# Mutating a nanobody against Cu-Zn superoxide dismutase

The target is superoxide dismutase [Cu-Zn] from *Halocynthia roretzi*.

Target sequence: SIKAVCVLVGSVKGTLNFKQDAIGSCTVTGEVSGLIPGKHGFHIHEYGDLTNGCTSSGGHFNPFKQIHGAPEDDIRHVGDLGNITADSSGVATVNITDRMISLTGEHSIIGRAVVVHAGEDDLGKGGHEDSKTTGHAGGRLSCGVIGINHL

Starting nanobody, numbered sequentially rather than by an antibody scheme: QVQLVESGGGLVQAGGSLRLSCAASGFTVSENTMAWFRRAPGKEREFVAAIYGSGGSTFYTDSVKGRFTISRDHAKNTVSLQMNSLRPEDTAVYYCAALVWNPTLGRRRLYWGQGTRVTVSA

A model of the two together, with the target as the first chain:
Amino acid sequence: SIKAVCVLVGSVKGTLNFKQDAIGSCTVTGEVSGLIPGKHGFHIHEYGDLTNGCTSSGGHFNPFKQIHGAPEDDIRHVGDLGNITADSSGVATVNITDRMISLTGEHSIIGRAVVVHAGEDDLGKGGHEDSKTTGHAGGRLSCGVIGINHL
Amino acid sequence: QVQLVESGGGLVQAGGSLRLSCAASGFTVSENTMAWFRRAPGKEREFVAAIYGSGGSTFYTDSVKGRFTISRDHAKNTVSLQMNSLRPEDTAVYYCAALVWNPTLGRRRLYWGQGTRVTVSA
């Protein structure tokens, strides 16, 4: 099986581990700390290019040219992983199993970026102009490149 | 030890302004994420504004965008919330919060002030 890792550094930091199972689902686990309590948009962005901080990572990874949605929606960006929730101490425990992201094949997320957002992803349902593109999740607090895990 | 003390609350007419201040001790405000939350009577505490890390990126809840401004003052070690164009629905107890490293836990912990009351009359 293929494993991947993403390290988020700075005041919002953490380590995210990715594991592709035999039937094609990908599980993301780890912790992200330094977050204001509440929900924070959590997405795979197209480029693992952090030369201009999180801005250079581009938009949500969207190889099928869909609108933004919830992870459970049929219509979504491949990178649309919804929200992580920070508890009262500022820590989000991540445990996501997703049917669309993959560590193999043409649309692999290896080499792309994780971005954690300042606000809540409205999952495309918030009625704002950017609900259907970014989920109205606001600015990019932290990001990291998804790399092949040497373990 | 980490302490946060809010001040600047009071009674103000709709359309008016108030400036809340939060004096911090036990850590450096300019290096840490600071936030304001509020709790209206009978409601749960809600996020208002944050200023993140040493980079100083700011974020606001939608209902206060354009009216409220969060800022930090390194020399005074304070965080402030400038509240303009106040509305009756802004009436709440406002709380200062900080994410500060806790060496016993080996991670950052959220610390809270005791709150300052803001009342906006019609």

Every structure and every effect on binding described here is a computed prediction, not a measurement.

## The CDR loops

Problem 1. Is the A50I+Y52S+F59Y nanobody predicted to bind more tightly than the starting design, our first incumbent?

Solution. No, far less tightly. In the binder's original CDR2, A50 touches target I36, Y52 lies against target V12, I36 and L141, and F59 meets target A118. The variant cannot be placed reliably on the target. Stripping a ring from this hydrophobic patch is a plausible cause, though the other mutations may contribute. The incumbent stays.

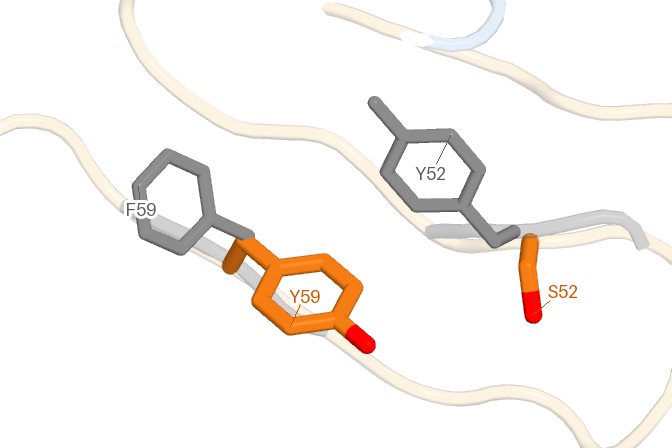
Y52S+F59Y, with the old binder laid onto the new pose; close-ups show old side chains in gray, new ones in orange and any target residues in blue. Throughout, dashed lines are the polar contacts of just the one model drawn; some don't hold up in repeat predictions, and the text doesn't count them.

Problem 2. What does T33A+S54E+R108P do to binding?

Solution. Predicted binding is about the same, so nothing is kept. In CDR1, A33 lacks threonine's contact with target I36, and CDR2 position 54 remains unengaged. In CDR3, P108 rests on target G34, where arginine only grazed the surface. These and other small gains and losses may cancel.

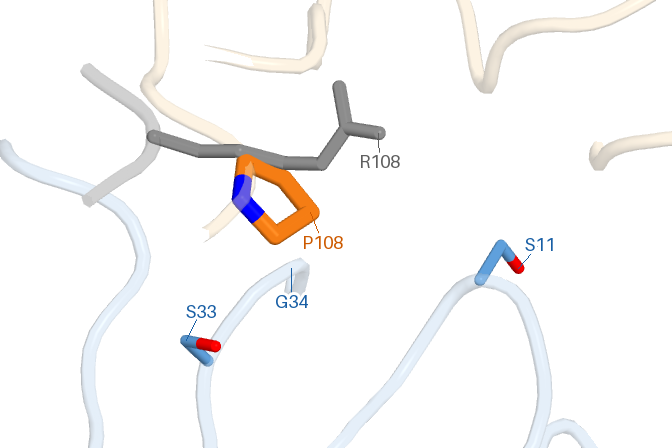
R108P beside target S11, S33 and G34.

Problem 3. Could T33A+G53P+L110M cost the binder some of its grip?

Solution. No, the predicted grip tightens greatly. Binder A33 still touches target I36, and P53 settles against target S11, which glycine only brushed. In CDR3, M110 keeps leucine's contact with target P37, reaches target I36 and forms a backbone-to-backbone hydrogen bond with target S88.

Proline may steady CDR2, while flexible methionine may fit the nonpolar surface better than branched leucine. No mutation is tested alone, and all three pass into the new incumbent.

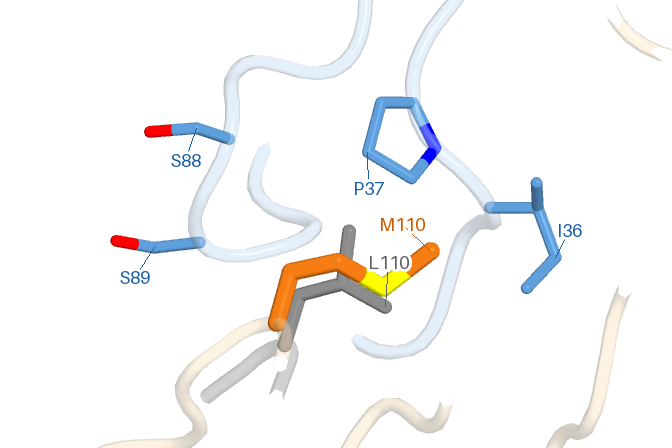
L110M with target I36, P37, S88 and S89.

Problem 4. I need a binder at least as good as the incumbent. Does R108M+R109Y clear that bar?

Solution. It probably falls short in the prediction. Binder M108 gives up arginine's contact with target G34 and only skims target S89. Y109, like the arginine it replaces, hardly reaches target S88, so its ring seems to find little to cover. Contacts shift both ways elsewhere, leaving the cause unclear. The incumbent stands.

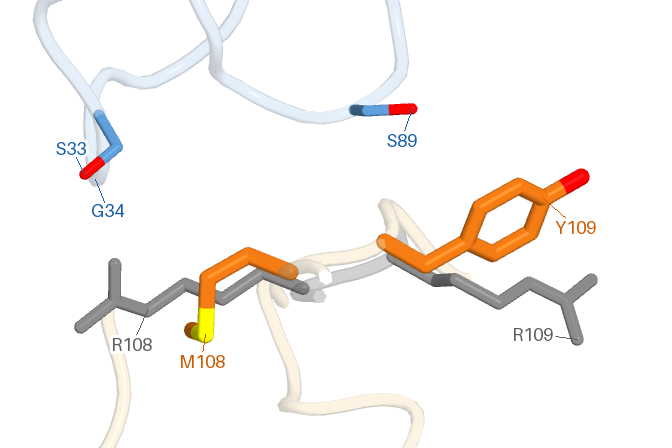
R108M+R109Y near target S33, G34 and S89.

Problem 5. Does the P53G+S54G+M110L variant bind more tightly than the incumbent?

Solution. No, it is predicted to bind less tightly and is dropped. Binder G53 loses target S11, while position 54 makes no lasting contact either way. L110 touches target P37 and S88 but lacks methionine's contact with target I36 and the backbone hydrogen bond. This supports the value of P53, M110 or both, although the extra glycine at 54 could also loosen the loop.

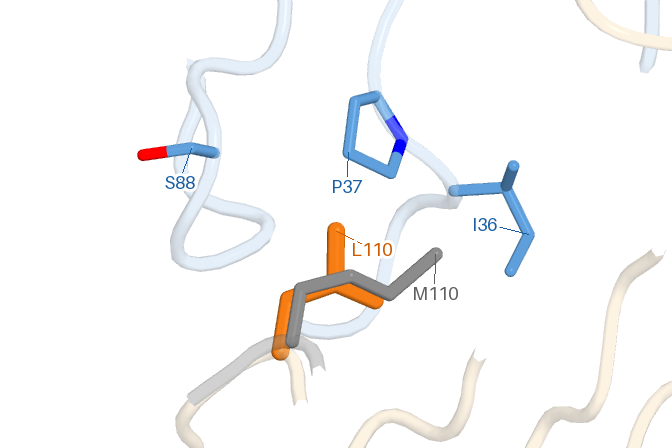
M110L with target I36, P37 and S88.

Problem 6. What consequence does E31D+S54D+R109V have for binding?

Solution. Essentially none is predicted. Unlike serine, binder D54 lies against target G10 and S11 and hydrogen-bonds to the latter, including its backbone. Binder position 31 in CDR1 stays out of contact, and V109 remains marginal near target S88 and S89. Meanwhile, binder F59 trades target G139 and L141 for G119, which may offset the new bonds. The incumbent is unchanged.

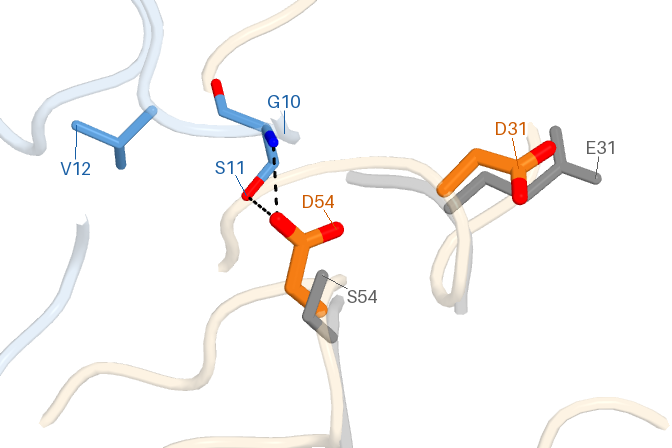
S54D+E31D, with target G10, S11 and V12.

## Around target G34, I36 and P37

Problem 7. Could Y52V+R108H loosen the binder's hold?

Solution. Yes, the modelled hold becomes far weaker, and the variant is discarded. The incumbent's Y52 covers target V12, I36 and L141 and hydrogen-bonds to the backbone of target I36, while its R108 touches target G34. No dependable bound arrangement emerges for the variant. Valine is hydrophobic but has neither tyrosine's reach nor its hydroxyl, making Y52V the likelier cause, though R108H is not excluded.

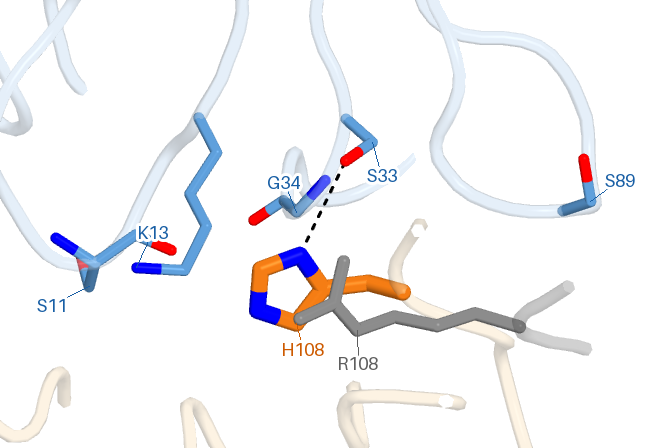
R108H with target S11, K13, S33, G34 and S89.

Problem 8. Is R107Q+R108E+M110D at least as good as the incumbent?

Solution. No, its predicted binding falls far short. In the incumbent, R107 grazes target S89, R108 meets target G34, and M110 covers target I36 and P37. The variant's position is too uncertain to assign contacts. Burying aspartate against nonpolar residues would be costly, and the swing from positive to negative charge in CDR3 may also matter. Nothing is carried forward.

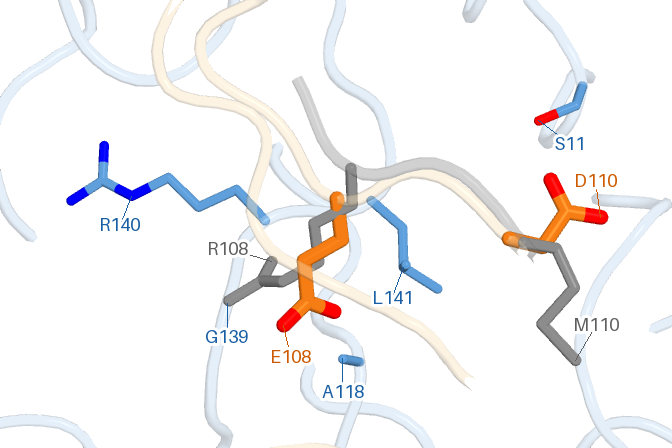
R108E+M110D, with the old binder laid onto the new pose and target S11, A118, G139, R140 and L141 drawn.

Problem 9. Does A35I+Y52T+F59Y bind more tightly than the incumbent?

Solution. No, it is computed to bind far less tightly, and the incumbent stays. Beforehand, binder A35 in CDR1 and Y52 both touch target I36, and F59 rests on target A118, G139 and L141. Afterward, no trustworthy complex is found. Loss of the Y52 ring again accompanies a large drop, but crowding by isoleucine or an added hydroxyl at 59 could share the blame.

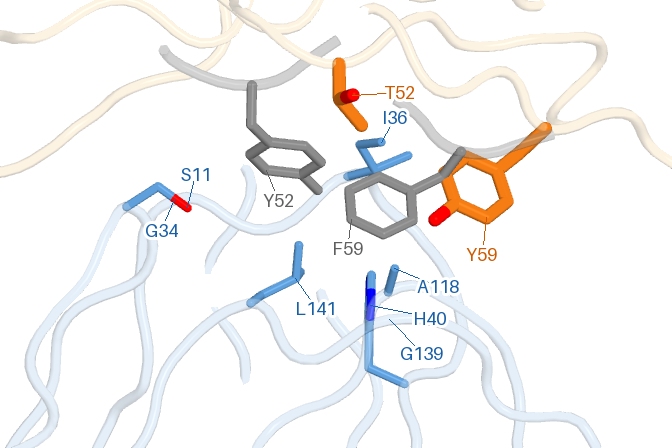
Y52T+F59Y with target residues including I36, H40, A118 and L141.

## Around target S11 and L141, and the CDR3 edge

Problem 10. How does E31D+S54D+R108M affect binding?

Solution. Predicted binding becomes stronger, and this variant becomes the incumbent. Binder D54 again touches target G10 and hydrogen-bonds to target S11, whose hydroxyl and backbone suit a carboxylate. Binder D31 makes no steady contact, and M108 exchanges target G34 for a light touch on target S89.

Trial 6 shares both aspartates, and trial 4 shares R108M. Neither improves and both replace R109, so keeping that arginine may help, although its sparse contacts do not explain why.

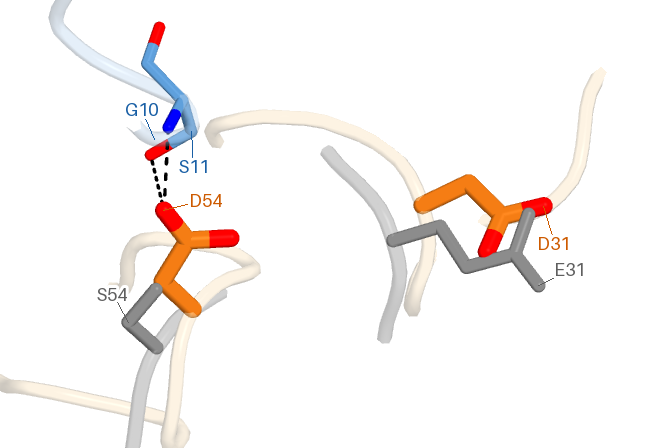
S54D+E31D, with target G10 and S11.

Problem 11. Could D54E+S57I cost the binder some grip?

Solution. No, the predicted grip tightens, and both mutations join the incumbent. Binder E54 keeps the hydrogen bonds to target S11 but leaves target G10. In CDR2, I57 reaches target L141, where serine had no stable partner, and F59 shifts from target G139 and L141 to G119 and G138. Pairing isoleucine with leucine plausibly extends the hydrophobic interface, but its effect is not separated from that of D54E.

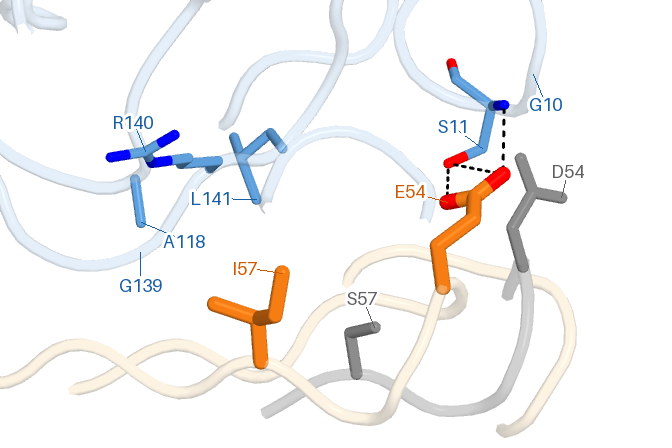
D54E+S57I with target G10, S11, A118, G139, R140 and L141.

Problem 12. Does E54S+M108F meet the bar set by the incumbent?

Solution. Yes, it roughly matches it in predicted binding, without displacing it. Binder S54 retains a hydrogen bond to target S11 and adds one to the backbone of target L141, so a small polar residue may substitute for glutamate. F108 lies on target S33 and G34, which methionine does not engage, yet the pair brings no net gain.

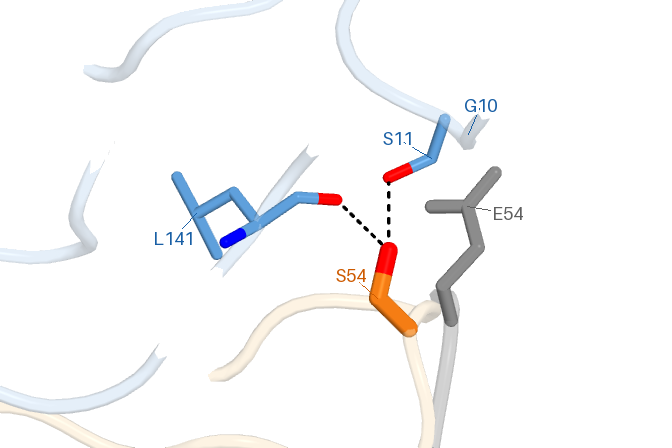
E54S with target G10, S11 and L141.

Problem 13. Does E54T+F59L+M110R hold the target more tightly than the incumbent does?

Solution. No, far less tightly by prediction, so it is set aside. The incumbent's E54 bonds to target S11, F59 covers target A118, G119 and G138, and M110 touches target P37. The variant has no well-defined placement. Leucine may cover a glycine-rich surface less well than a flat ring, and arginine brings charge to a nonpolar contact. Neither effect can be separated from E54T.

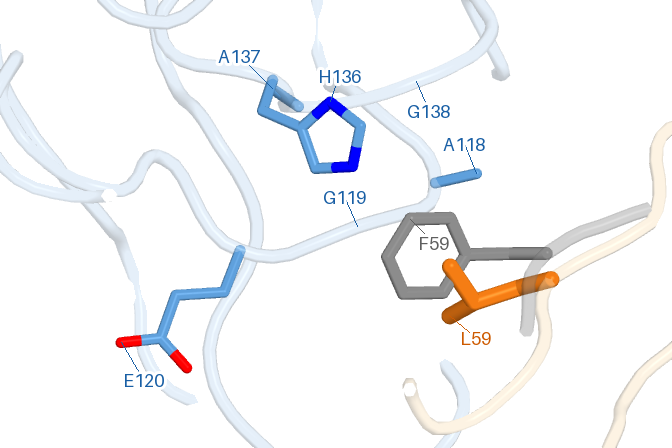
F59L with target A118, G119, E120, H136, A137 and G138.

Problem 14. What follows for binding from E54N+M108N?

Solution. Computed binding is about unchanged, and the incumbent remains. Like serine in trial 12, binder N54 hydrogen-bonds to target S11 and the backbone of target L141, suggesting that glutamate's charge is dispensable. N108 only brushes target G34 and S89, staying as peripheral as methionine.

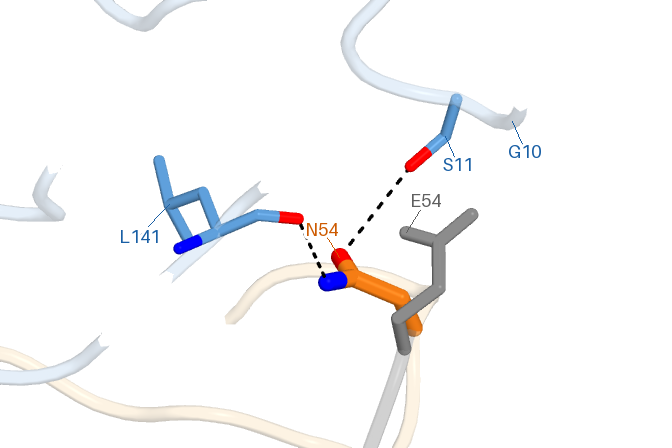
E54N with target G10, S11 and L141.

Problem 15. Could P53K+M110L weaken the binder's grip?

Solution. Yes, the predicted grip loosens, and neither mutation is kept. Binder K53 only grazes target S11, where proline sits snugly. L110 keeps target P37 and adds target S88, but binder Y52 loses target V12 and L99 loses target G90. Removing proline may unsettle CDR2, although, as in trial 5, positions 53 and 110 change together.

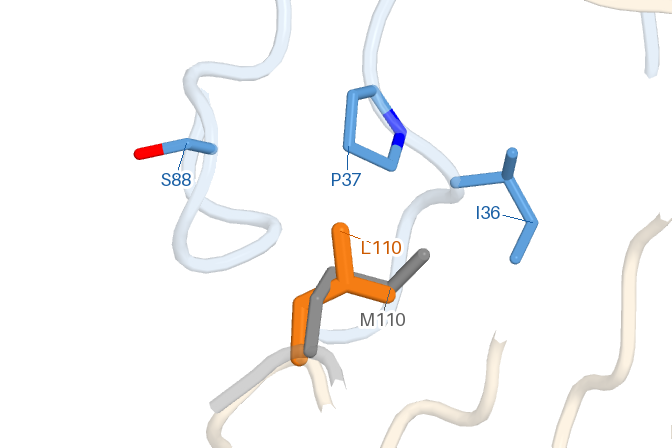
M110L beside target I36, P37 and S88.

## The whole interface

The best design comes from trial 11 and is predicted to bind far more strongly than the start. It carries E31D+T33A+G53P+S54E+S57I+R108M+L110M.

Final sequence: QVQLVESGGGLVQAGGSLRLSCAASGFTVSDNAMAWFRRAPGKEREFVAAIYPEGGITFYTDSVKGRFTISRDHAKNTVSLQMNSLRPEDTAVYYCAALVWNPTLGRMRMYWGQGTRVTVSA

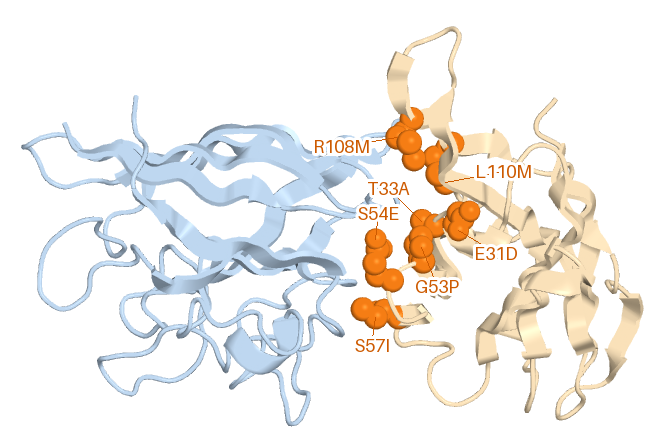
The final complex, with the target pale blue, the binder pale orange and side chains that differ from the start as orange spheres.

The predictions favor a hydrophobic surround for target I36, supplied by the binder's small A33 and A35 and aromatic F37, F47 and Y52. Around it, they favor proline at 53, a nonpolar I57 against target L141, the F59 ring over target A118 and nearby glycines, and methionine at 110 against target P37. Binder L99 touches target G34, L35 and G90, and D62 hydrogen-bonds to target H128 and H136, though neither is mutated in any trial.

Binder position 54 suits a hydrogen-bonding partner for target S11, with glutamate, serine and asparagine variants faring similarly. Position 108 accepts varied side chains.

The predictions argue against shrinking Y52, putting either charge at 110, or giving up P53 and M110 together, and they suggest caution in replacing F59 or R109. Because every trial combines mutations, these preferences for single positions remain inferences.